User: The target is a putative esterase of the alpha/beta hydrolase fold family, from Alcanivoracaceae: MPARENAPFHGLLVPGLHGSDPDHWQQRWQSHLPWLHSLTLPDWQSTELAFWLDGLDLAANALSSPFVLIAHGFGCVAAAHWATTRPRRVAGLLLVAPALPETSPRRLPAPLTVPARLVASTSDPWMSLDEARRLARDWGCAFRNGGDLGHINSASGIGEWRQGFDDLRWLLSQRASRGTALTG

The starting binder is a nanobody: QVQLVESGGGSVQAGGSLRLSCAASGQTLSDYTMGWFRQAPGKEREGVAALNVGGGSTYYADSVKGRFTVSLDNAKNTVYLQMNSLKPEDTALYYCAADLLFLGTIGPASLWPYWGQGTQVTVSA

Here is the predicted structure of the unmutated complex.
Amino acid sequence: MPARENAPFHGLLVPGLHGSDPDHWQQRWQSHLPWLHSLTLPDWQSTELAFWLDGLDLAANALSSPFVLIAHGFGCVAAAHWATTRPRRVAGLLLVAPALPETSPRRLPAPLTVPARLVASTSDPWMSLDEARRLARDWGCAFRNGGDLGHINSASGIGEWRQGFDDLRWLLSQRASRGTALTG
Amino acid sequence: QVQLVESGGGSVQAGGSLRLSCAASGQTLSDYTMGWFRQAPGKEREGVAALNVGGGSTYYADSVKGRFTVSLDNAKNTVYLQMNSLKPEDTALYYCAADLLFLGTIGPASLWPYWGQGTQVTVSA
Repeated sequence: MPARENAPFHGLLVPGLHGSDPDHWQQRWQSHLPWLHSLTLPDWQSTELAFWLDGLDLAANALSSPFVLIAHGFGCVAAAHWATTRPRRVAGLLLVAPALPETSPRRLPAPLTVPARLVASTSDPWMSLDEARRLARDWGCAFRNGGDLGHINSASGIGEWRQGFDDLRWLLSQRASRGTALTG
Repeated sequence: QVQLVESGGGSVQAGGSLRLSCAASGQTLSDYTMGWFRQAPGKEREGVAALNVGGGSTYYADSVKGRFTVSLDNAKNTVYLQMNSLKPEDTALYYCAADLLFLGTIGPASLWPYWGQGTQVTVSA
């Protein structure tokens, strides 16, 4: 039963502002993949980065390293910043439909040094495709145009979001053998 | 690409046994979970059993626990499904599948990317 604690690796889902509702692809993925865990925050409306980083620290204490981060919206900002200062904890990132509130730092302290993919939508009201492509370059992520998916959330009508599973498969395929220090 | 070819299907009377094989080629499967699915006429494809190749963890649907066993021959890159005490309700087209994401679980068939063409199992009363 408790295979989650004994899985060969783990993933941490990092929702955006207001959390992820049950129809969100993150929640649907978790229902099928018990090695995925959800970040829990006391307040999903805060845009204070330090608050999110503290939440990530707490969630990571329950996970063996390294693990992948799978983030949406503002969660992408939090996950990316967290990973830059803790690179030995993170095996890779999937960053979906990033959203940068006016007060969020756009730049990372350094580019990401682990495999990462940023997926954007052509119709995202929070970030244009061109801005997302530029963000991926600046952050050190592989970029994928996800097509016309709005903010890539439950309102996008994508159910399980099977194309996103392919992004997750790509991310796992980029992980090098453990103990060889072969990183992209 | 992962290529999967099933074999070993056939007709058998209730109470009998069959062993299905799924030969894999194209990639090393050490990080994959191999799944067995089945589809009876007019029904959706359902998960039967799975084996995480690297970790050895297994999954069995409740309807087959104790009767079916999944196993691996690494040298032949082949996964087996040993089916004992077969019942008429086991009659179906059986498929082998592979994926990186399902670590000792099976999940919905629609989410799996690599499939064989299937092998028929018919169990007569």

Where do they meet?

Advisor: The binder's CDR3 loop lies across target helix residues H32, R162, F165, L168 and R169, and target loop residues P8, F9, L33, P34, W35 and E160. Numbering is sequential along each chain, not by an antibody scheme. All structures and binding effects here come from computer modelling rather than measurement.

User: Each round modifies the incumbent, the best design so far. Binder P113 rests against target R169. What does P113W do?

Advisor: The modelled interaction gets far weaker, and no reliable pose emerges. Tryptophan may be too bulky to replace this compact ring.

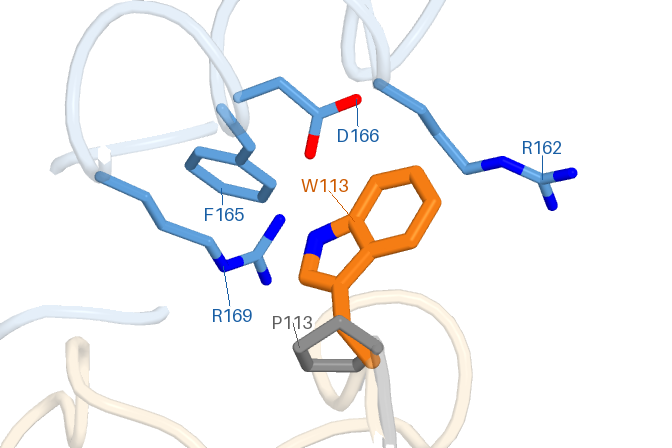
P113W on the earlier pose near target F165 and R169, with the old side chain gray, the new one orange and target residues blue. Only one of the repeated predictions is pictured each time, with dashes for its possible hydrogen bonds; the text counts only contacts that most of the models share.

User: Binder L111 touches target H32, E160, R162 and F165, and its backbone hydrogen-bonds to R169. What about L111E?

Advisor: This is expected to be a much weaker binder, with no dependable placement. A negative charge probably sits badly beside the target's aromatic F165 and acidic E160.

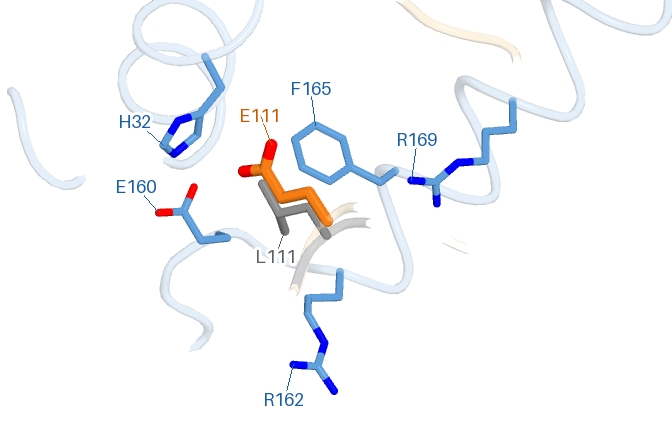
L111E on the earlier pose, among target H32, E160, R162 and F165.

User: Suppose L111I alters that same leucine, while D99S replaces the aspartate that forms a salt bridge with target R169?

Advisor: Together they make the modelled interaction far weaker, leaving the pose uncertain. The lost charge, isoleucine's different branching or both could be responsible.

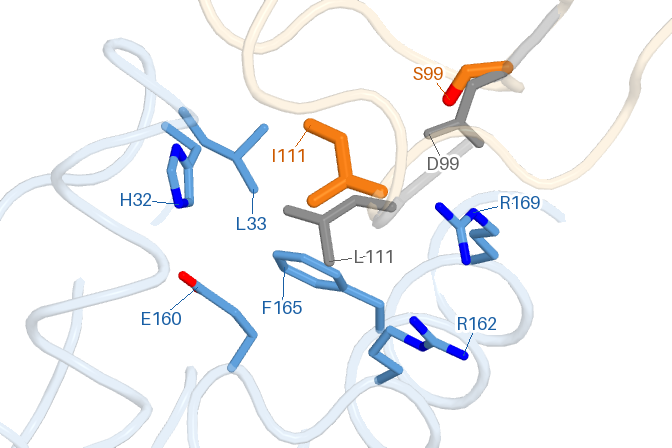
L111I and D99S on the earlier pose, near target H32, F165 and R169.

User: And D99G alone, at that salt bridge?

Advisor: A much weaker binder is expected, and it cannot be placed with confidence. Pairing with target R169 seems important, though glycine may also loosen the loop.

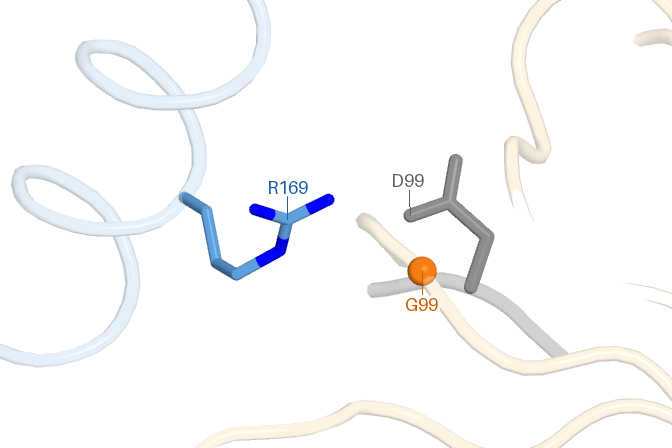
D99G beside target R169.

User: Binder F102 leans on target L33. How does F102S fare?

Advisor: The modelled interaction gets much weaker, with no convincing pose. Small, polar serine presumably cannot cover the hydrophobic surface that the ring does.

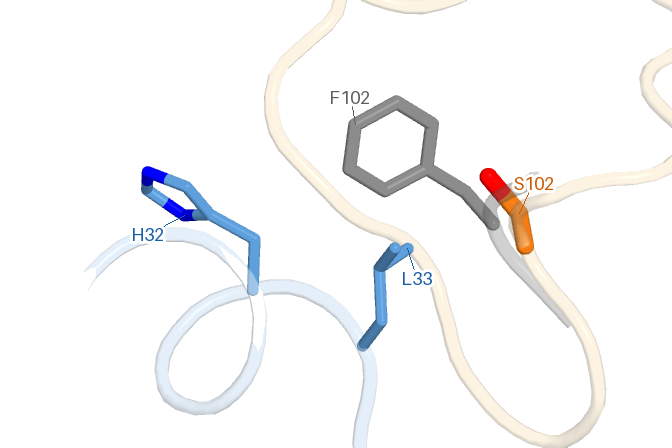
F102S beside target H32 and L33.

User: Binder S110 only grazes target R162. What happens with S110Y?

Advisor: It is expected to be a far stronger binder and replaces the starting design as the incumbent. Y110 lies against target E160 and R162 and hydrogen-bonds to E160, so its reach and hydroxyl probably suit this charged patch. Elsewhere, binder D31 meets target A176, while binder L101 leaves target L33 and binder L111 leaves target E160.

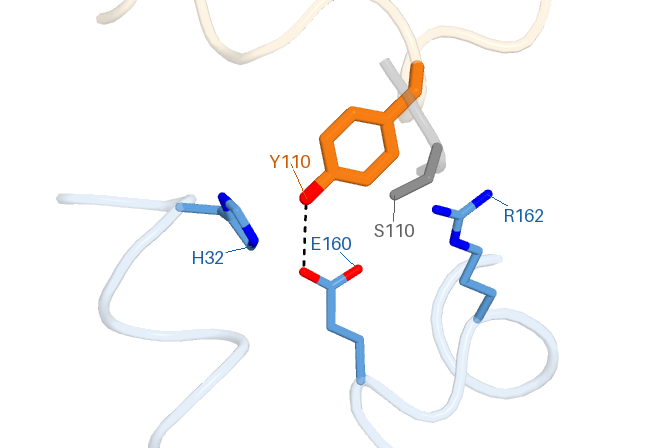
S110Y with target H32, E160 and R162.

User: Binder N52, in CDR2, has no steady contact, and P113 still touches target R169. What do N52Y and P113F do together?

Advisor: The modelled interaction becomes far weaker. The binder adopts a different pose, with F113 against target W29, H32, L33, E160 and F165, while Y52 finds no lasting partner. This round alone cannot separate the mutations.

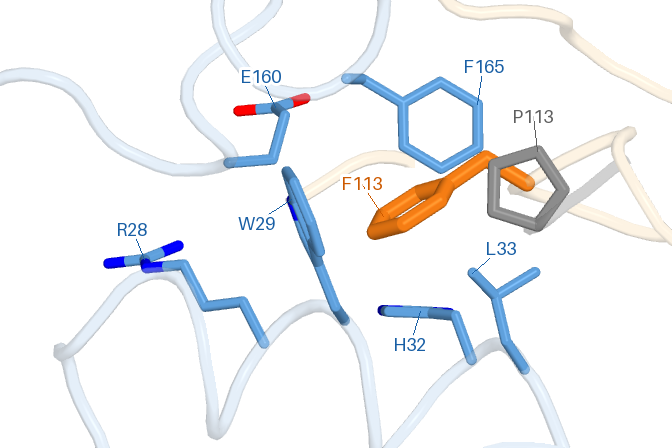
P113F near target W29, H32 and F165, with the old binder laid onto the new pose.

User: What if P113F alone replaces that proline beside target R169?

Advisor: Again a far weaker binder is expected. The pose shifts and F113 meets the same target residues, so this mutation suffices for the loss. As with tryptophan, a large aromatic group seems not to fit the original arrangement, and its new contacts do not compensate.

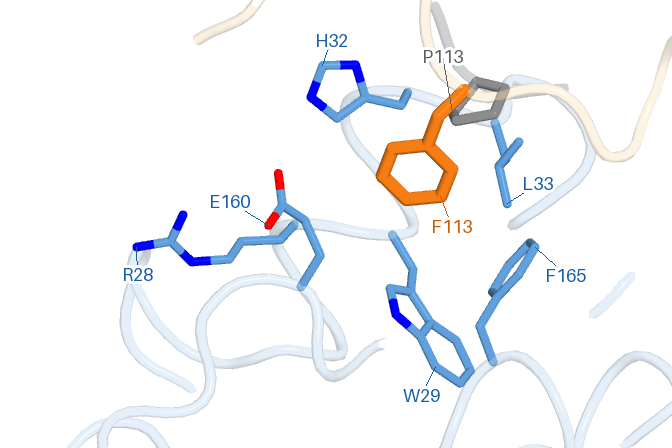
P113F alone near target W29, L33 and E160, with the old binder laid onto the new pose.

User: Binder L100 touches target L172 and S173, while Y110 engages target E160 and R162. What comes of L100P with Y110S?

Advisor: The modelled interaction gets stronger, making this the incumbent. P100 rests on target R169, and S110 makes a backbone hydrogen bond with target R162. Binder L101 gains packing against target W35 and L172, and binder F102 against target H32. Binder D31 loses target A176, and binder L111 loses target H32.

Because Y110S restores the original serine, this design differs from the start only by L100P, which isolates its benefit over the start. Proline may stiffen CDR3 in a shape that seats its neighbours well. Whether Y110 would help alongside P100 is untested.

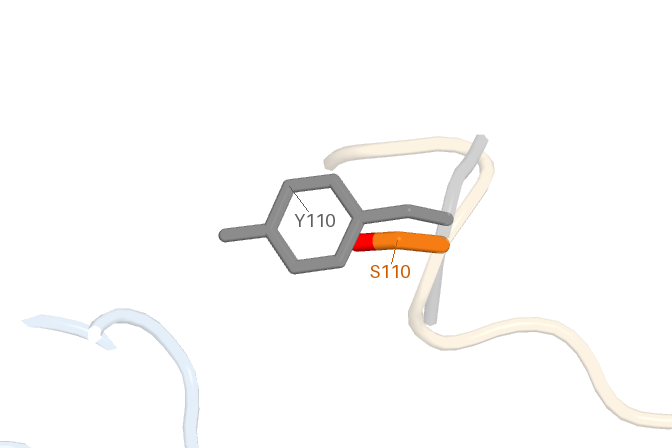
Y110S, with the old binder laid onto the new pose and no target residue near enough to draw.

User: Binder N52 still lacks a steady partner. What about N52Y by itself?

Advisor: This variant is expected to be a stronger binder, and it becomes the incumbent, carrying Y52 and P100. The tyrosine reaches target P8, plausibly adding ring-against-ring packing. Its earlier pairing with P113F gives no sign of this benefit.

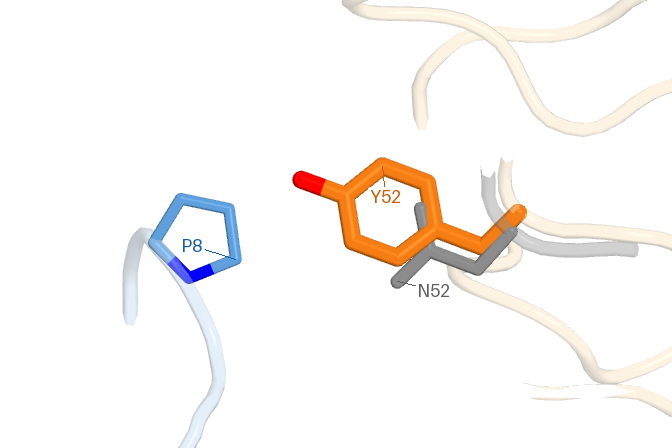
N52Y beside target P8.

User: Binder P100 and P113 both touch target R169. What follows from P100L with P113K?

Advisor: The modelled interaction gets weaker, so both prolines stay. K113 keeps target R169 and forms a salt bridge with D166, while L100 touches target R169 and S173. Binder L111 regains target H32, but L101 and F102 lose the packing they gain with P100. That suggests removing P100 is costly, although the lysine's own effect is not isolated.

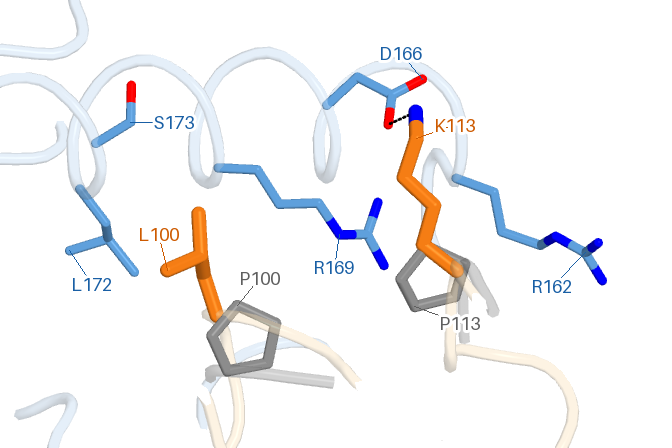
P100L and P113K with target D166, R169, L172 and S173.

User: Binder F102 now contacts target H32, L33 and F165. How does F102L compare?

Advisor: It is expected to bind much more weakly. L102 keeps only target L33, and binder L111 loses target R162. Hydrophobicity alone seems insufficient, perhaps because leucine lacks the reach.

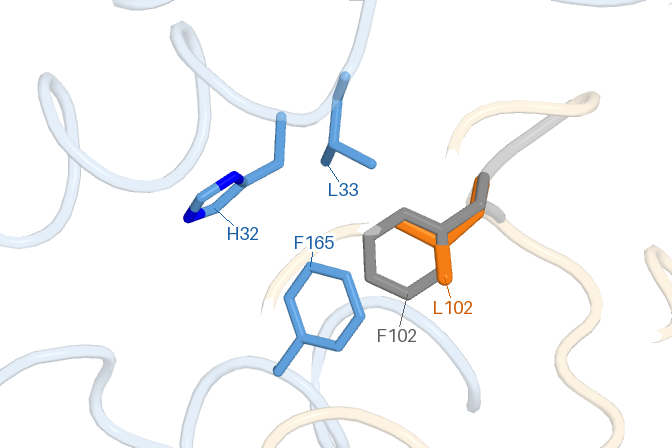
F102L among target H32, L33 and F165.

User: And P113Q, at the proline against target R169?

Advisor: The modelled interaction is about unchanged, and the incumbent keeps P113. Glutamine also lies against target R169, suggesting that a slender, flexible side chain fits where large aromatics do not.

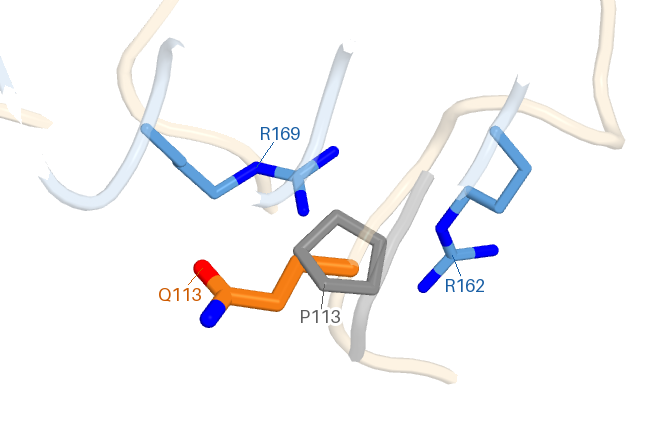
P113Q near target R162 and R169.

User: Binder T105 touches target P34 and hydrogen-bonds to the backbone of target H32. What does T105P do?

Advisor: A far weaker binder is expected. P105 still touches target P34, but the hydrogen bond disappears. Losing threonine's hydroxyl is the likely cause, possibly along with backbone strain.

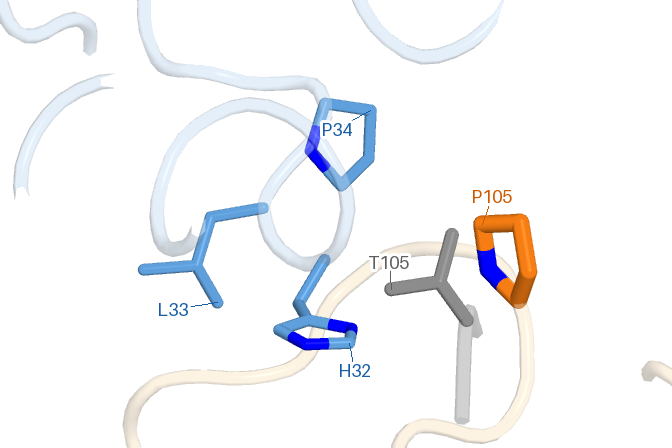
T105P beside target H32, L33 and P34.

User: Binder L111 now sits against target E160, R162 and F165, with its backbone bonded to R169. What about L111F?

Advisor: The modelled interaction gets much weaker. F111 keeps all those partners, so its own contacts do not explain the result. However, binder P108 loses target E160, and binder W112 loses a backbone hydrogen bond with target R162, suggesting that the larger ring displaces its neighbours.

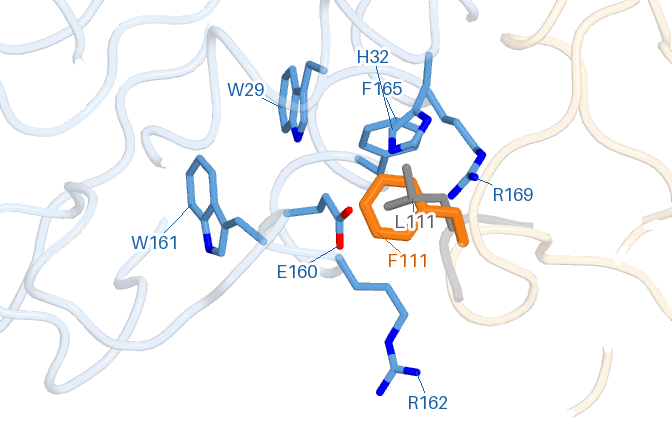
L111F among target E160, R162, F165 and R169.

User: Binder P108 nestles against target H32 and E160. What is the effect of P108Y?

Advisor: The variant is expected to be a much weaker binder and has no trustworthy pose. Tyrosine may crowd this spot or relax a bend that proline holds.

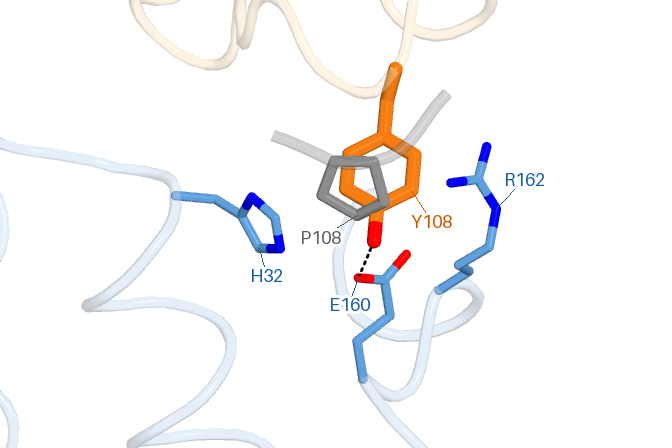
P108Y near target H32, E160 and R162.

User: And P108L, at the same contact with target H32 and E160?

Advisor: Here too the modelled interaction gets far weaker, and the placement is unresolved. Both replacements are larger and less constrained than proline, so either size or loop shape could matter.

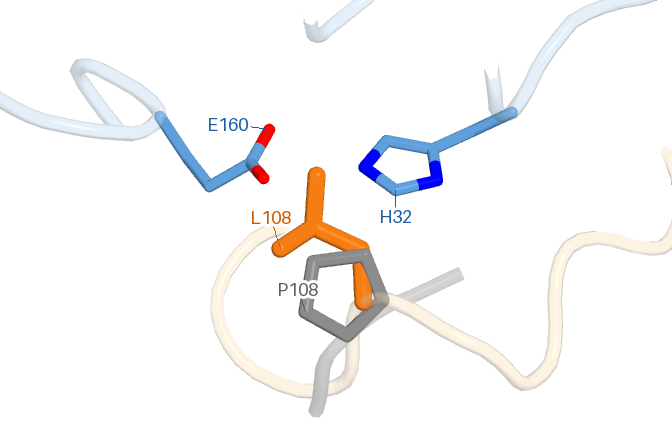
P108L on the earlier pose, beside target H32 and E160.

User: What about F102M, replacing the ring that touches target H32, L33 and F165?

Advisor: Predicted binding stays about level, so F102 remains. M102 touches only target F165, while binder L101 gains target F9 and binder L111 loses target R162. That last loss also occurs with F102L, so methionine's reach to target F165 may better explain why it is tolerated.

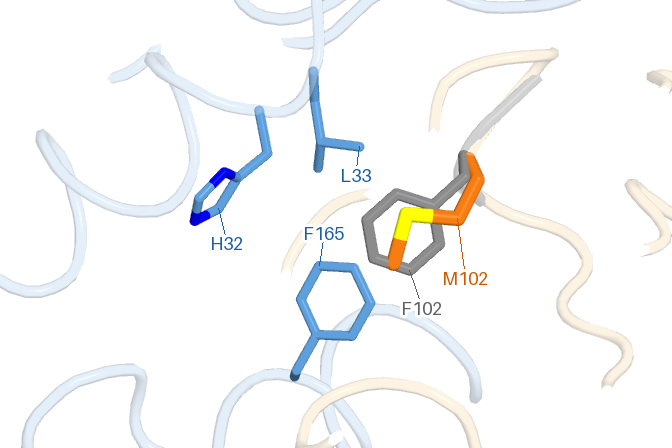
F102M among target H32, L33 and F165.

User: Which design is best overall?

Advisor: It is the incumbent carrying N52Y and L100P: QVQLVESGGGSVQAGGSLRLSCAASGQTLSDYTMGWFRQAPGKEREGVAALYVGGGSTYYADSVKGRFTVSLDNAKNTVYLQMNSLKPEDTALYYCAADPLFLGTIGPASLWPYWGQGTQVTVSA

It is expected to be a far stronger binder than the start, and its interface is predicted with confidence.

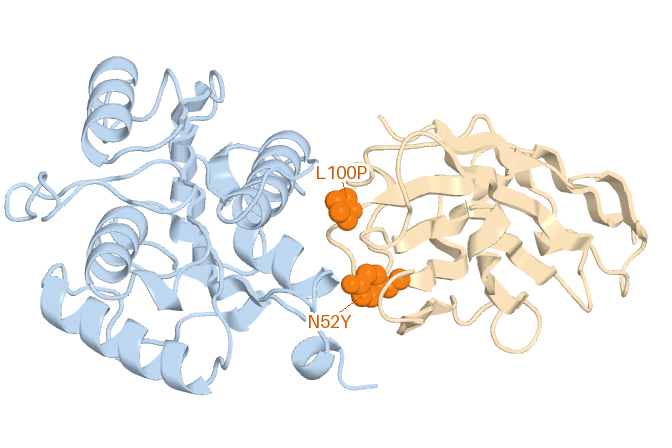
The final complex, with the target pale blue, the binder pale orange and the side chains changed by N52Y and L100P as orange spheres.

User: What does this target want from a binder?

Advisor: The predictions favor a hydrophobic CDR3 held in shape and secured by polar contacts. Binder L101 lies against target W35, F165, L168, R169 and L172, and binder L103 covers target P8, F9 and W35, though neither leucine is varied. Position 102 suits phenylalanine or methionine, 111 suits leucine, and 100 and 108 suit proline.

Around that core, they favor binder D99 for its salt bridge with target R169, T105 for its hydrogen bond to target H32, and Y52 against target P8. Binder S110 and W112 add backbone hydrogen bonds with target R162. Tyrosine at 110 helps in the L100 background, and 113 accepts proline or glutamine.

They disfavor large aromatics at binder positions 108, 111 and 113, leucine at 108, glutamate at 111, serine or leucine at 102, glycine at 99 and proline at 105.